# Fitting a nanobody to the helical face of an HNH protein

A tryptophan lies amid the helices of this binding site, with aliphatic side chains nearby and lysines and acidic residues around them. It belongs to an HNH endonuclease signature motif containing protein from Lacticaseibacillus, of which the sequence here may be one domain. The binder is a nanobody. All structures and outcomes are computed, and none has been tested by experiment.

Target: MCGNVVQDRKIVDHIVPRRLCSPEQALDSANLWTLCTLCHYRKTKLEKLISAKPGGDNILRHLDRQWFTKVLREERGKNK

Starting nanobody: QVQLVESGGGLVQAGASLRLSCAASGSALSSPGYIMGWYRQAPGKQRELVAAIFSVNDRTNYADSVKGRFTISRDRAKNMVYLQMNSLKPEDTAVYYCNFAFYAYYTLKESWGQGTQVTVSS

Co-folded model of the target and the binder:
């Protein structure tokens, strides 16, 4: 997500949070991605904000890599 | 900011169909990622999510109580979001609200429409 050079210093995270996954989805490599420490922090904060909405956990179960990539890249671009 | 105007509500008999529309306008439509959706609130109950559609790839999700009966869709050119409601039941009676949410400035910003009443008689 933060670029190929940064991937070696990254955290493996669940795209759909583990607490919301079926057992099969929690192990699915398609639901895993690698984030730098800053992007991981920002994703965690965004997840909490979404989860606070009515039906927010259902939304989180259906948000995907593309959506998070677009949202998180926009903030990173502001702060080169 | 985004402004949302709902339409299409009404009184119908159980088993009927309605199509709700939400017209969106404003600068936040240019945001890289947003979530649009329909919520509903029956008297004395909490507002609940009915369906959502995601800006990047138009993926959707639905409450279990409406799966197979309701379909959310959008027209990107007109900035319209629709809720097709089929096989309506009396328990679908509620005020339906369009919602727009996007992430900016470390917060989730939301806009809501005024609501449109849907009444389903038995």
């Amino acid at each position: 997500m933060c670029g190929n050079v940064v991937q070696d210093r990254k955290i493996v995270d669940h795209i759909v949070p583990r607490r919301l996954c079926s057992p099969e989805q929690a192990l699915d490599s398609a639901n895993l991605w690698t984030l730098c420490t800053l992007c991981h922090y920002r994703k965690t904060k965004l997840e909490k904000l979404i989860s606070a909405k009515p039906g927010g956990d259902n939304i989180l179960r259906h948000l995907d890599r593309q959506w998070f990539t677009k949202v998180l890249r926009e903030e990173r671009g502001k702060n080169k | 900011q985004v402004q949302l105007v709902e339409s299409g509500g009404g009184l119908v008999q159980a088993g009927a169909s309605l199509r709700l529309s939400c017209a969106a306008s404003g600068s936040a439509l240019s945001s890289p990622g947003y979530i649009m959706g329909w919520y509903r609130q029956a008297p004395g109950k909490q507002r609940e999510l009915v369906a959502a559609i995601f800006s990047v790839n138009d993926r959707t999700n639905y409450a279990d109580s409406v799966k197979g009966r309701f379909t959310i869709s959008r027209d990107r050119a007109k900035n319209m979001v629709y809720l097709q409601m089929n096989s309506l039941k009396p328990e679908d009676t509620a005020v339906y609200y369009c919602n727009f949410a996007f992430y900016a400035y470390y917060t989730l910003k939301e806009s809501w429409g005024q609501g449109t009443q849907v009444t389903v008689s038995s």

Numbering is sequential along each chain and follows no antibody scheme. The tryptophan is target Trp67, approached by the nanobody's CDR1 and CDR2 loops. CDR2 also meets the target stretch from Asn58 to Gln66, while CDR3 reaches target Leu46, Lys53 and Glu75. Each round mutates the current lead, initially the starting nanobody, and is judged against it. Mutated residues always belong to the binder.

## Round 1: threonine in place of Phe54 and Arg59, alanine in place of Thr60

In CDR2, Phe54 rests against target Ile59, His62 and Leu63, Arg59 forms a salt bridge with target Asp64, and Thr60 grazes His62. The mutations are predicted to be neutral, and the lead stands. Thr54 keeps only Leu63 and the salt bridge disappears, but binder Ile35 and Ala52 now reach target Ile59, which may compensate.

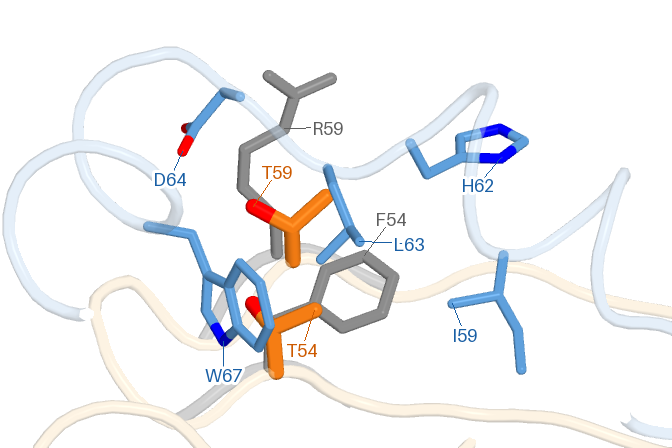
Threonine in place of Phe54 and Arg59 near target Ile59, His62, Leu63 and Asp64, with old side chains gray, new ones orange and target residues blue. Only one of the repeated predictions is pictured each time, with dashes for its possible hydrogen bonds; the text counts only contacts that most of the models share.

## Round 2: phenylalanine in place of Tyr34 and Glu110, serine in place of Ala101

Tyr34 of CDR1 hydrogen-bonds through its backbone to target Trp67. In CDR3, Ala101 skims target Lys53 and Glu110 pairs with its charge. Predicted affinity decreases. Phe34 keeps the backbone bond and Ser101 bonds to Lys53, but Phe110 finds no stable partner. A hydroxyl may be a poor substitute for the lost carboxylate, although no mutation is isolated.

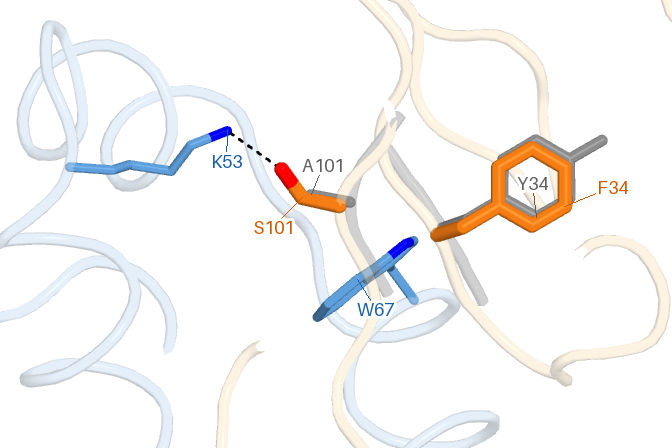
Phenylalanine in place of Tyr34 and serine in place of Ala101, with target Trp67 and Lys53.

## Round 3: glycine in place of Pro32

Pro32 of CDR1 leans on target Lys70 and Glu74. The variant is superior by the score and becomes the current lead. Gly32 exchanges those contacts for a backbone hydrogen bond to Glu74. Glycine has the amide hydrogen that proline lacks, and its flexibility probably helps the loop turn toward the glutamate.

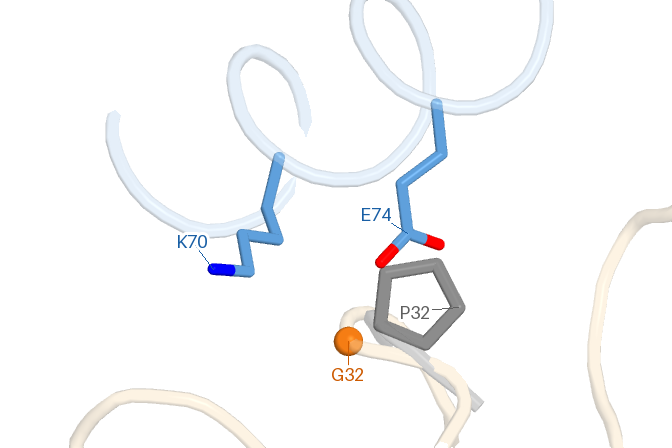
Glycine in place of Pro32, beside target Lys70 and Glu74.

## Round 4: glycine in place of Ser31, threonine in place of Ser55, aspartate in place of Asn61

Ser31 of CDR1 brushes target Glu74. In CDR2, Ser55 hydrogen-bonds to target Trp67, and Asn61 to target Asn58 and His62. Predicted affinity decreases sharply, and the set is discarded. The complex cannot be modelled reliably, so the cause is uncertain, though two of the mutations alter hydrogen-bonding side chains.

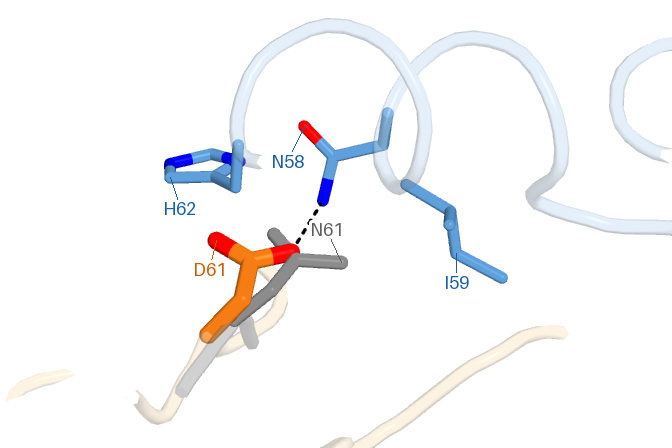
Aspartate in place of Asn61, with target Asn58, Ile59 and His62.

## Round 5: isoleucine in place of Gly33, serine in place of Val56, proline in place of Ala104

Gly33 of CDR1 lies lightly over target Trp67, Lys70, Val71 and Glu74. Val56 of CDR2 presses on target Gln66, Trp67 and Lys70, and Ala104 of CDR3 grazes target Glu75 and Lys78. The combination is predicted to be deleterious. Ile33 makes firmer contacts and Ser56 fainter ones, while binder Gly32, Tyr34 and Ser55 lose their hydrogen bonds. Added bulk may displace CDR1, or the valine may be missed.

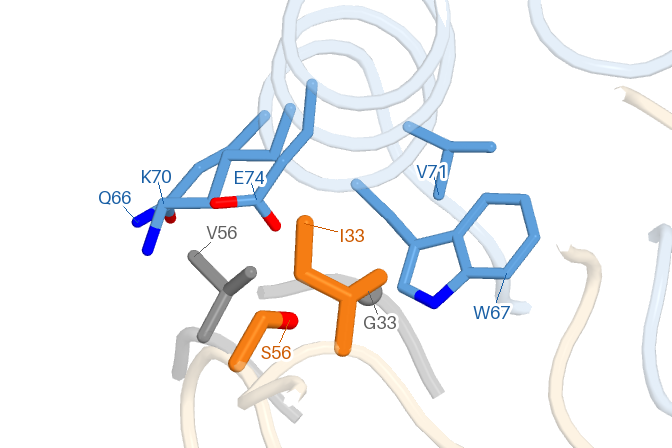
Isoleucine in place of Gly33 and serine in place of Val56, around target Gln66, Trp67, Lys70, Val71 and Glu74.

## Round 6: valine in place of Ile35

Ile35 of CDR1 sits against target Trp67. The variant is markedly inferior by the score. Val35 still touches Trp67 and adds target Ile59, while CDR2 and CDR3 contacts shift. These changes do not explain so large a penalty, but the fit here appears sensitive to a single carbon.

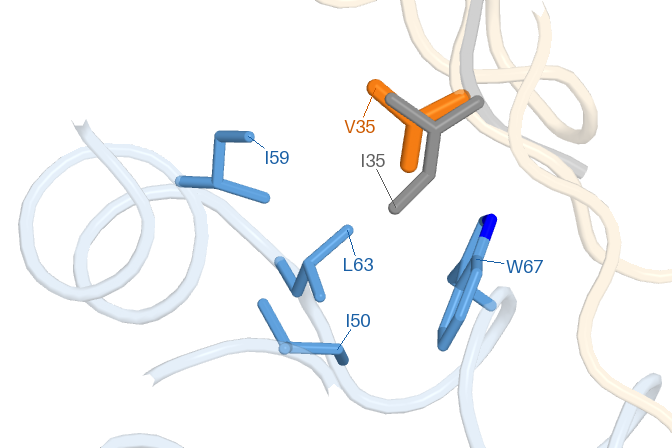
Valine in place of Ile35, among target Ile50, Ile59, Leu63 and Trp67.

## Round 7: serine in place of Tyr34, tyrosine in place of Phe54, arginine in place of Asn61

Tyr34 bonds to target Trp67, Phe54 covers target Ile59, His62 and Leu63, and Asn61 bonds to target Asn58 and His62. Predicted affinity decreases steeply. No trustworthy arrangement of the chains emerges. A long arginine may not fit where asparagine does, but the other mutations could equally contribute.

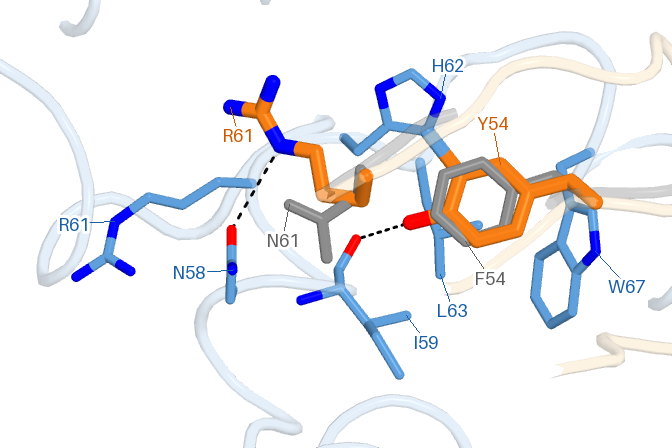
Tyrosine in place of Phe54 and arginine in place of Asn61, near target Asn58, Ile59, His62 and Leu63.

## Round 8: phenylalanine in place of Tyr106

Tyr106 of CDR3 contacts target Arg42 and hydrogen-bonds to target Asn79 and, through its backbone, Glu75. The score is essentially level, so tyrosine stays. Phe106 only skims target Arg42, Leu49 and Glu75, suggesting that the lost bonds contribute little in this lead.

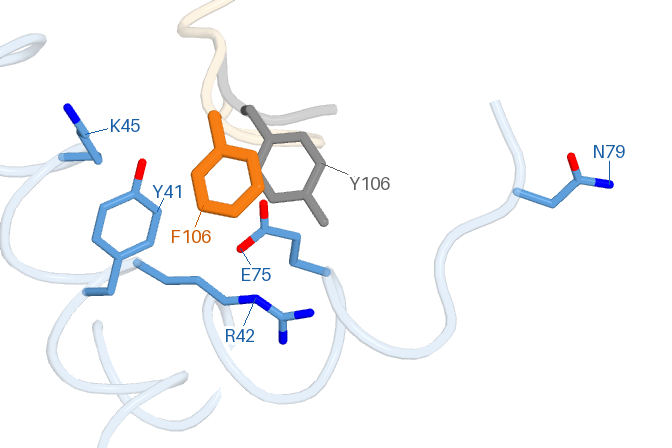
Phenylalanine in place of Tyr106, with target Arg42, Glu75 and Asn79.

## Round 9: histidine in place of Asn99

Asn99 of CDR3 hydrogen-bonds to target Lys53. The mutation is predicted to be strongly deleterious. His99 preserves that bond, but binder Ser55 loses its bond to target Trp67. The larger ring may shift the whole nanobody, although the contacts scarcely account for the size of the effect.

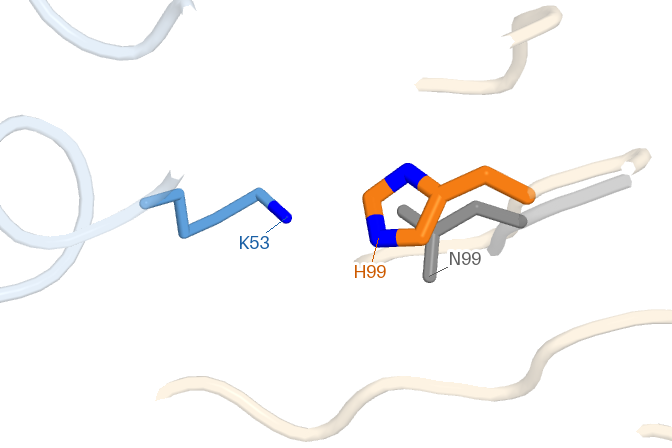
Histidine in place of Asn99, facing target Lys53.

## Round 10: arginine in place of Gly33, leucine in place of Ile35, serine in place of Arg59

Gly33 and Ile35 lie by target Trp67, and Arg59 pairs with target Asp64. The result is far inferior by the score, with no dependable model of the complex. Crowding in CDR1 is plausible, since earlier variants at positions 33 and 35 also fare poorly, whereas one lacking Arg59 is tolerated.

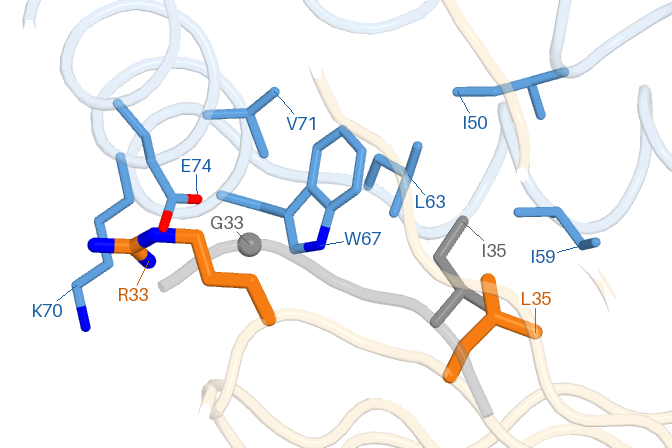
Arginine in place of Gly33 and leucine in place of Ile35, around target Trp67, Lys70, Val71 and Glu74.

## Round 11: phenylalanine in place of Tyr105

Tyr105 of CDR3 makes a backbone hydrogen bond to target Glu75. Predicted affinity holds steady, and the lead is retained. Phe105 makes the same bond, so the hydroxyl appears dispensable.

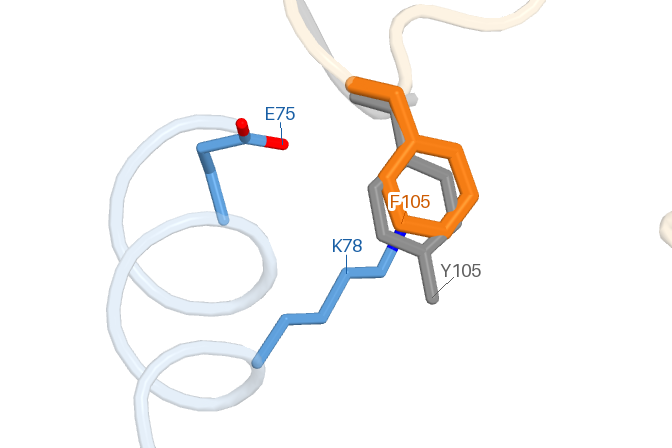
Phenylalanine in place of Tyr105, near target Glu75 and Lys78.

## Round 12: isoleucine in place of Asn61

Asn61 nestles against target Asn58 and His62, hydrogen-bonding to both. Predicted affinity decreases. Ile61 touches both and adds target Ile59, but its side chain cannot form hydrogen bonds. Binder Ser55 and Asn57 also lose bonds to target Trp67 and Gln66, suggesting that the amide helps seat CDR2.

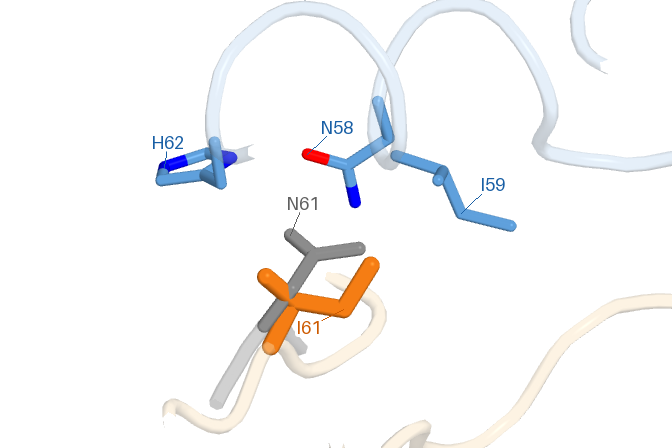
Isoleucine in place of Asn61, against target Asn58, Ile59 and His62.

## Round 13: histidine in place of Tyr105

Tyr105 again starts with its backbone bond to target Glu75. The mutation is predicted to be neutral and is not adopted. His105 has no persistent target contact, so even that bond seems to matter little.

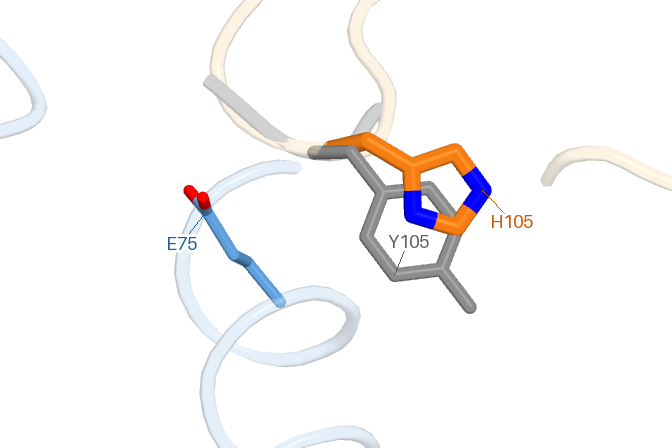
Histidine in place of Tyr105, near target Glu75.

## Round 14: tryptophan in place of Tyr34, serine in place of Tyr103, arginine in place of Glu110

Tyr34 bonds to target Trp67, Tyr103 of CDR3 spans target Leu46, Leu49, Val71 and Glu75, and Glu110 pairs with target Lys53. The set is predicted to be severely deleterious, and the binder's placement becomes uncertain. Removing a ring from a nonpolar patch and putting a positive charge beside a lysine are both plausible causes.

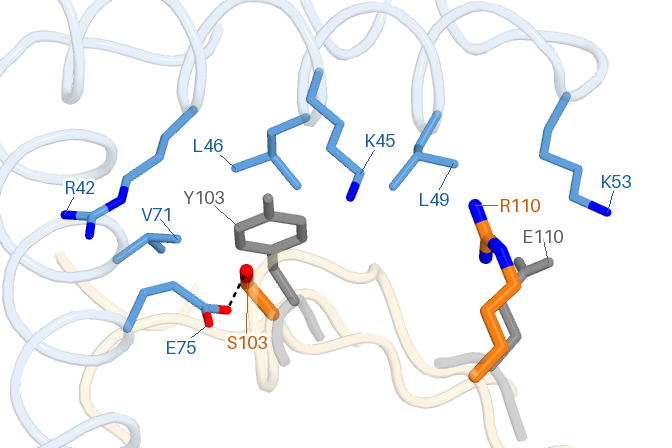
Serine in place of Tyr103 and arginine in place of Glu110, with target Leu46, Leu49, Lys53, Val71 and Glu75.

## Round 15: asparagine in place of Arg59, phenylalanine in place of Tyr103, proline in place of Ala104

Arg59 pairs with target Asp64, Tyr103 lies across target Leu46, Leu49, Val71 and Glu75, and Ala104 brushes Glu75 and Lys78. Predicted affinity increases, and all three mutations enter the current lead.

Asn59 hydrogen-bonds to Asp64, and Phe103 settles against target Leu46, Ile50 and Trp67. Pro104 only grazes Glu75, but binder Tyr106 gains contacts with target Leu46 and Leu72, including a bond to the Leu72 backbone. A ring without a hydroxyl may suit this nonpolar recess while proline stiffens the loop, though this round cannot separate their effects.

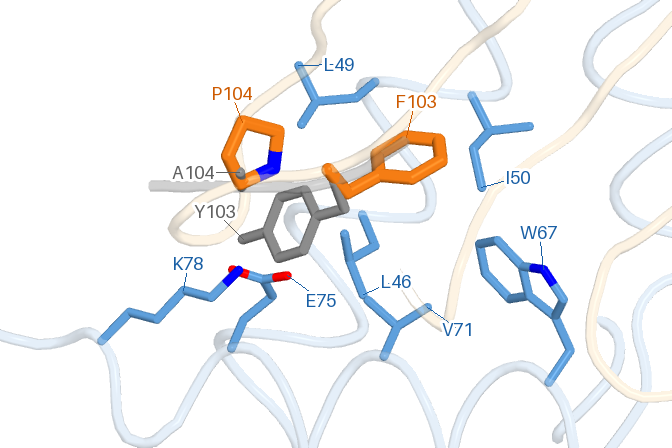
Phenylalanine in place of Tyr103 and proline in place of Ala104, with target Leu46, Ile50, Trp67 and Glu75.

## Round 16: alanine in place of Tyr105

Tyr105 now touches target Lys78 besides bonding to Glu75. The score hardly moves, and tyrosine remains. Ala105 keeps the backbone bond without reaching Lys78, further evidence that this side chain matters little.

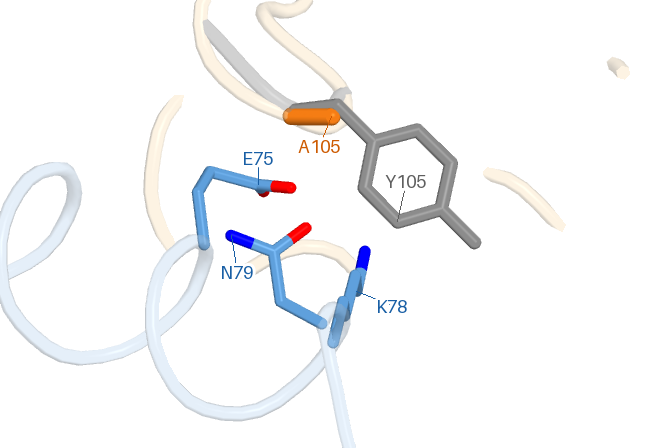
Alanine in place of Tyr105, near target Glu75, Lys78 and Asn79.

## Round 17: histidine in place of Gly32, aspartate in place of Asn61, leucine in place of Ala101

Gly32 bonds to target Glu74, Asn61 bonds to target Asn58 and His62, and Ala101 skims target Lys53. The variant is greatly inferior by the score. His32 retains its backbone bond, but Asp61 bonds only to His62, perhaps because a carboxylate cannot donate hydrogen bonds. Leu101 presses on Lys53 and may crowd it, since binder Tyr39 loses its bond there. Binder Tyr34 and Tyr62 also lose backbone bonds, and no single cause can be assigned.

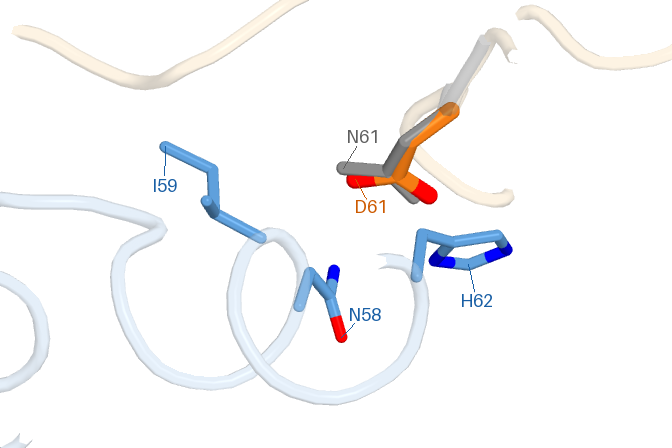
Aspartate in place of Asn61, beside target Asn58, Ile59 and His62.

## Round 18: methionine in place of Phe54, tyrosine in place of Phe103, alanine in place of Pro104

Phe54 covers target Ile59, His62 and Leu63, Phe103 meets target Leu46, Ile50 and Trp67, and Pro104 grazes target Glu75. Together the mutations are predicted to be deleterious. Met54 keeps the same partners, but Tyr103 returns to its earlier ones, and binder Tyr106 releases target Leu46 and Leu72. The two CDR3 reversions therefore seem the likelier cause.

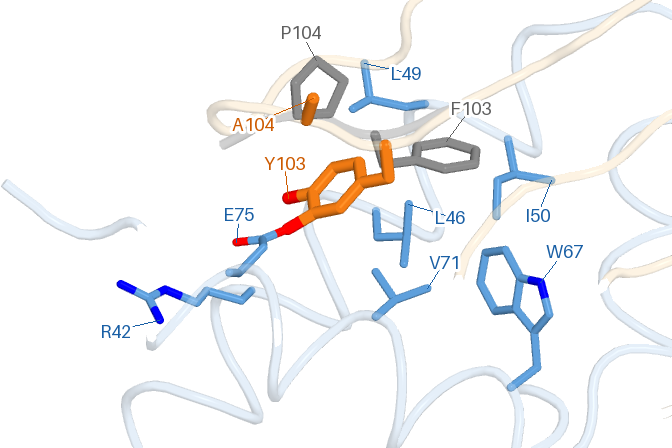
Tyrosine in place of Phe103 and alanine in place of Pro104, with target Leu46, Leu49, Ile50, Trp67, Val71 and Glu75.

## Round 19: glycine in place of Pro104

Pro104 has only a faint contact with target Glu75. Predicted affinity decreases, and proline stays. Gly104 makes no lasting contact, and binder Tyr106 again leaves target Leu46 and Leu72. This isolated mutation suggests that proline acts indirectly, shaping the loop so that Tyr106 can reach them.

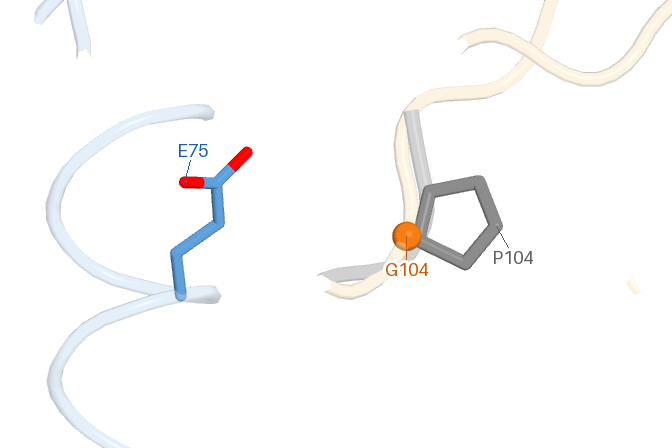
Glycine in place of Pro104, near target Glu75.

## The resulting design

The best design is the lead from round 15, with glycine in place of Pro32, asparagine in place of Arg59, phenylalanine in place of Tyr103 and proline in place of Ala104. It is far superior to the start by the score, although its predicted interface carries only moderate confidence.

Final nanobody: QVQLVESGGGLVQAGASLRLSCAASGSALSSGGYIMGWYRQAPGKQRELVAAIFSVNDNTNYADSVKGRFTISRDRAKNMVYLQMNSLKPEDTAVYYCNFAFFPYYTLKESWGQGTQVTVSS

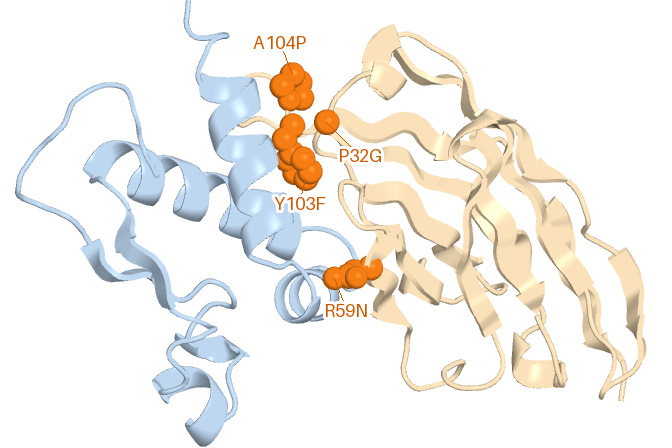
The final complex, with the target pale blue, the binder pale orange and side chains that differ from the start as orange spheres.

## What this target wants from a binder

The predictions favor a close nonpolar fit around target Trp67, supplied by binder Ile35, Val56 and Phe103, with hydrogen bonds from Ser55 and the Tyr34 backbone. They favor glycine at binder positions 32 and 33, whose backbones bond to target Glu74, and proline at 104, which appears to position Tyr106 against target Leu46 and Leu72.

At the polar sites, they favor compact amides: binder Asn61 for target Asn58 and His62, and binder Asn99 for target Lys53, which also engages binder Tyr39 and Glu110. Binder position 105 is permissive, and a salt bridge from position 59 appears unnecessary.

The clearest changes to avoid are shortening Ile35, enlarging Asn99, making position 61 nonpolar and loosening position 104 with glycine. Bulk at 33, charge at 61 and loss of the acid at 110 are also disfavored, though only in combined mutations.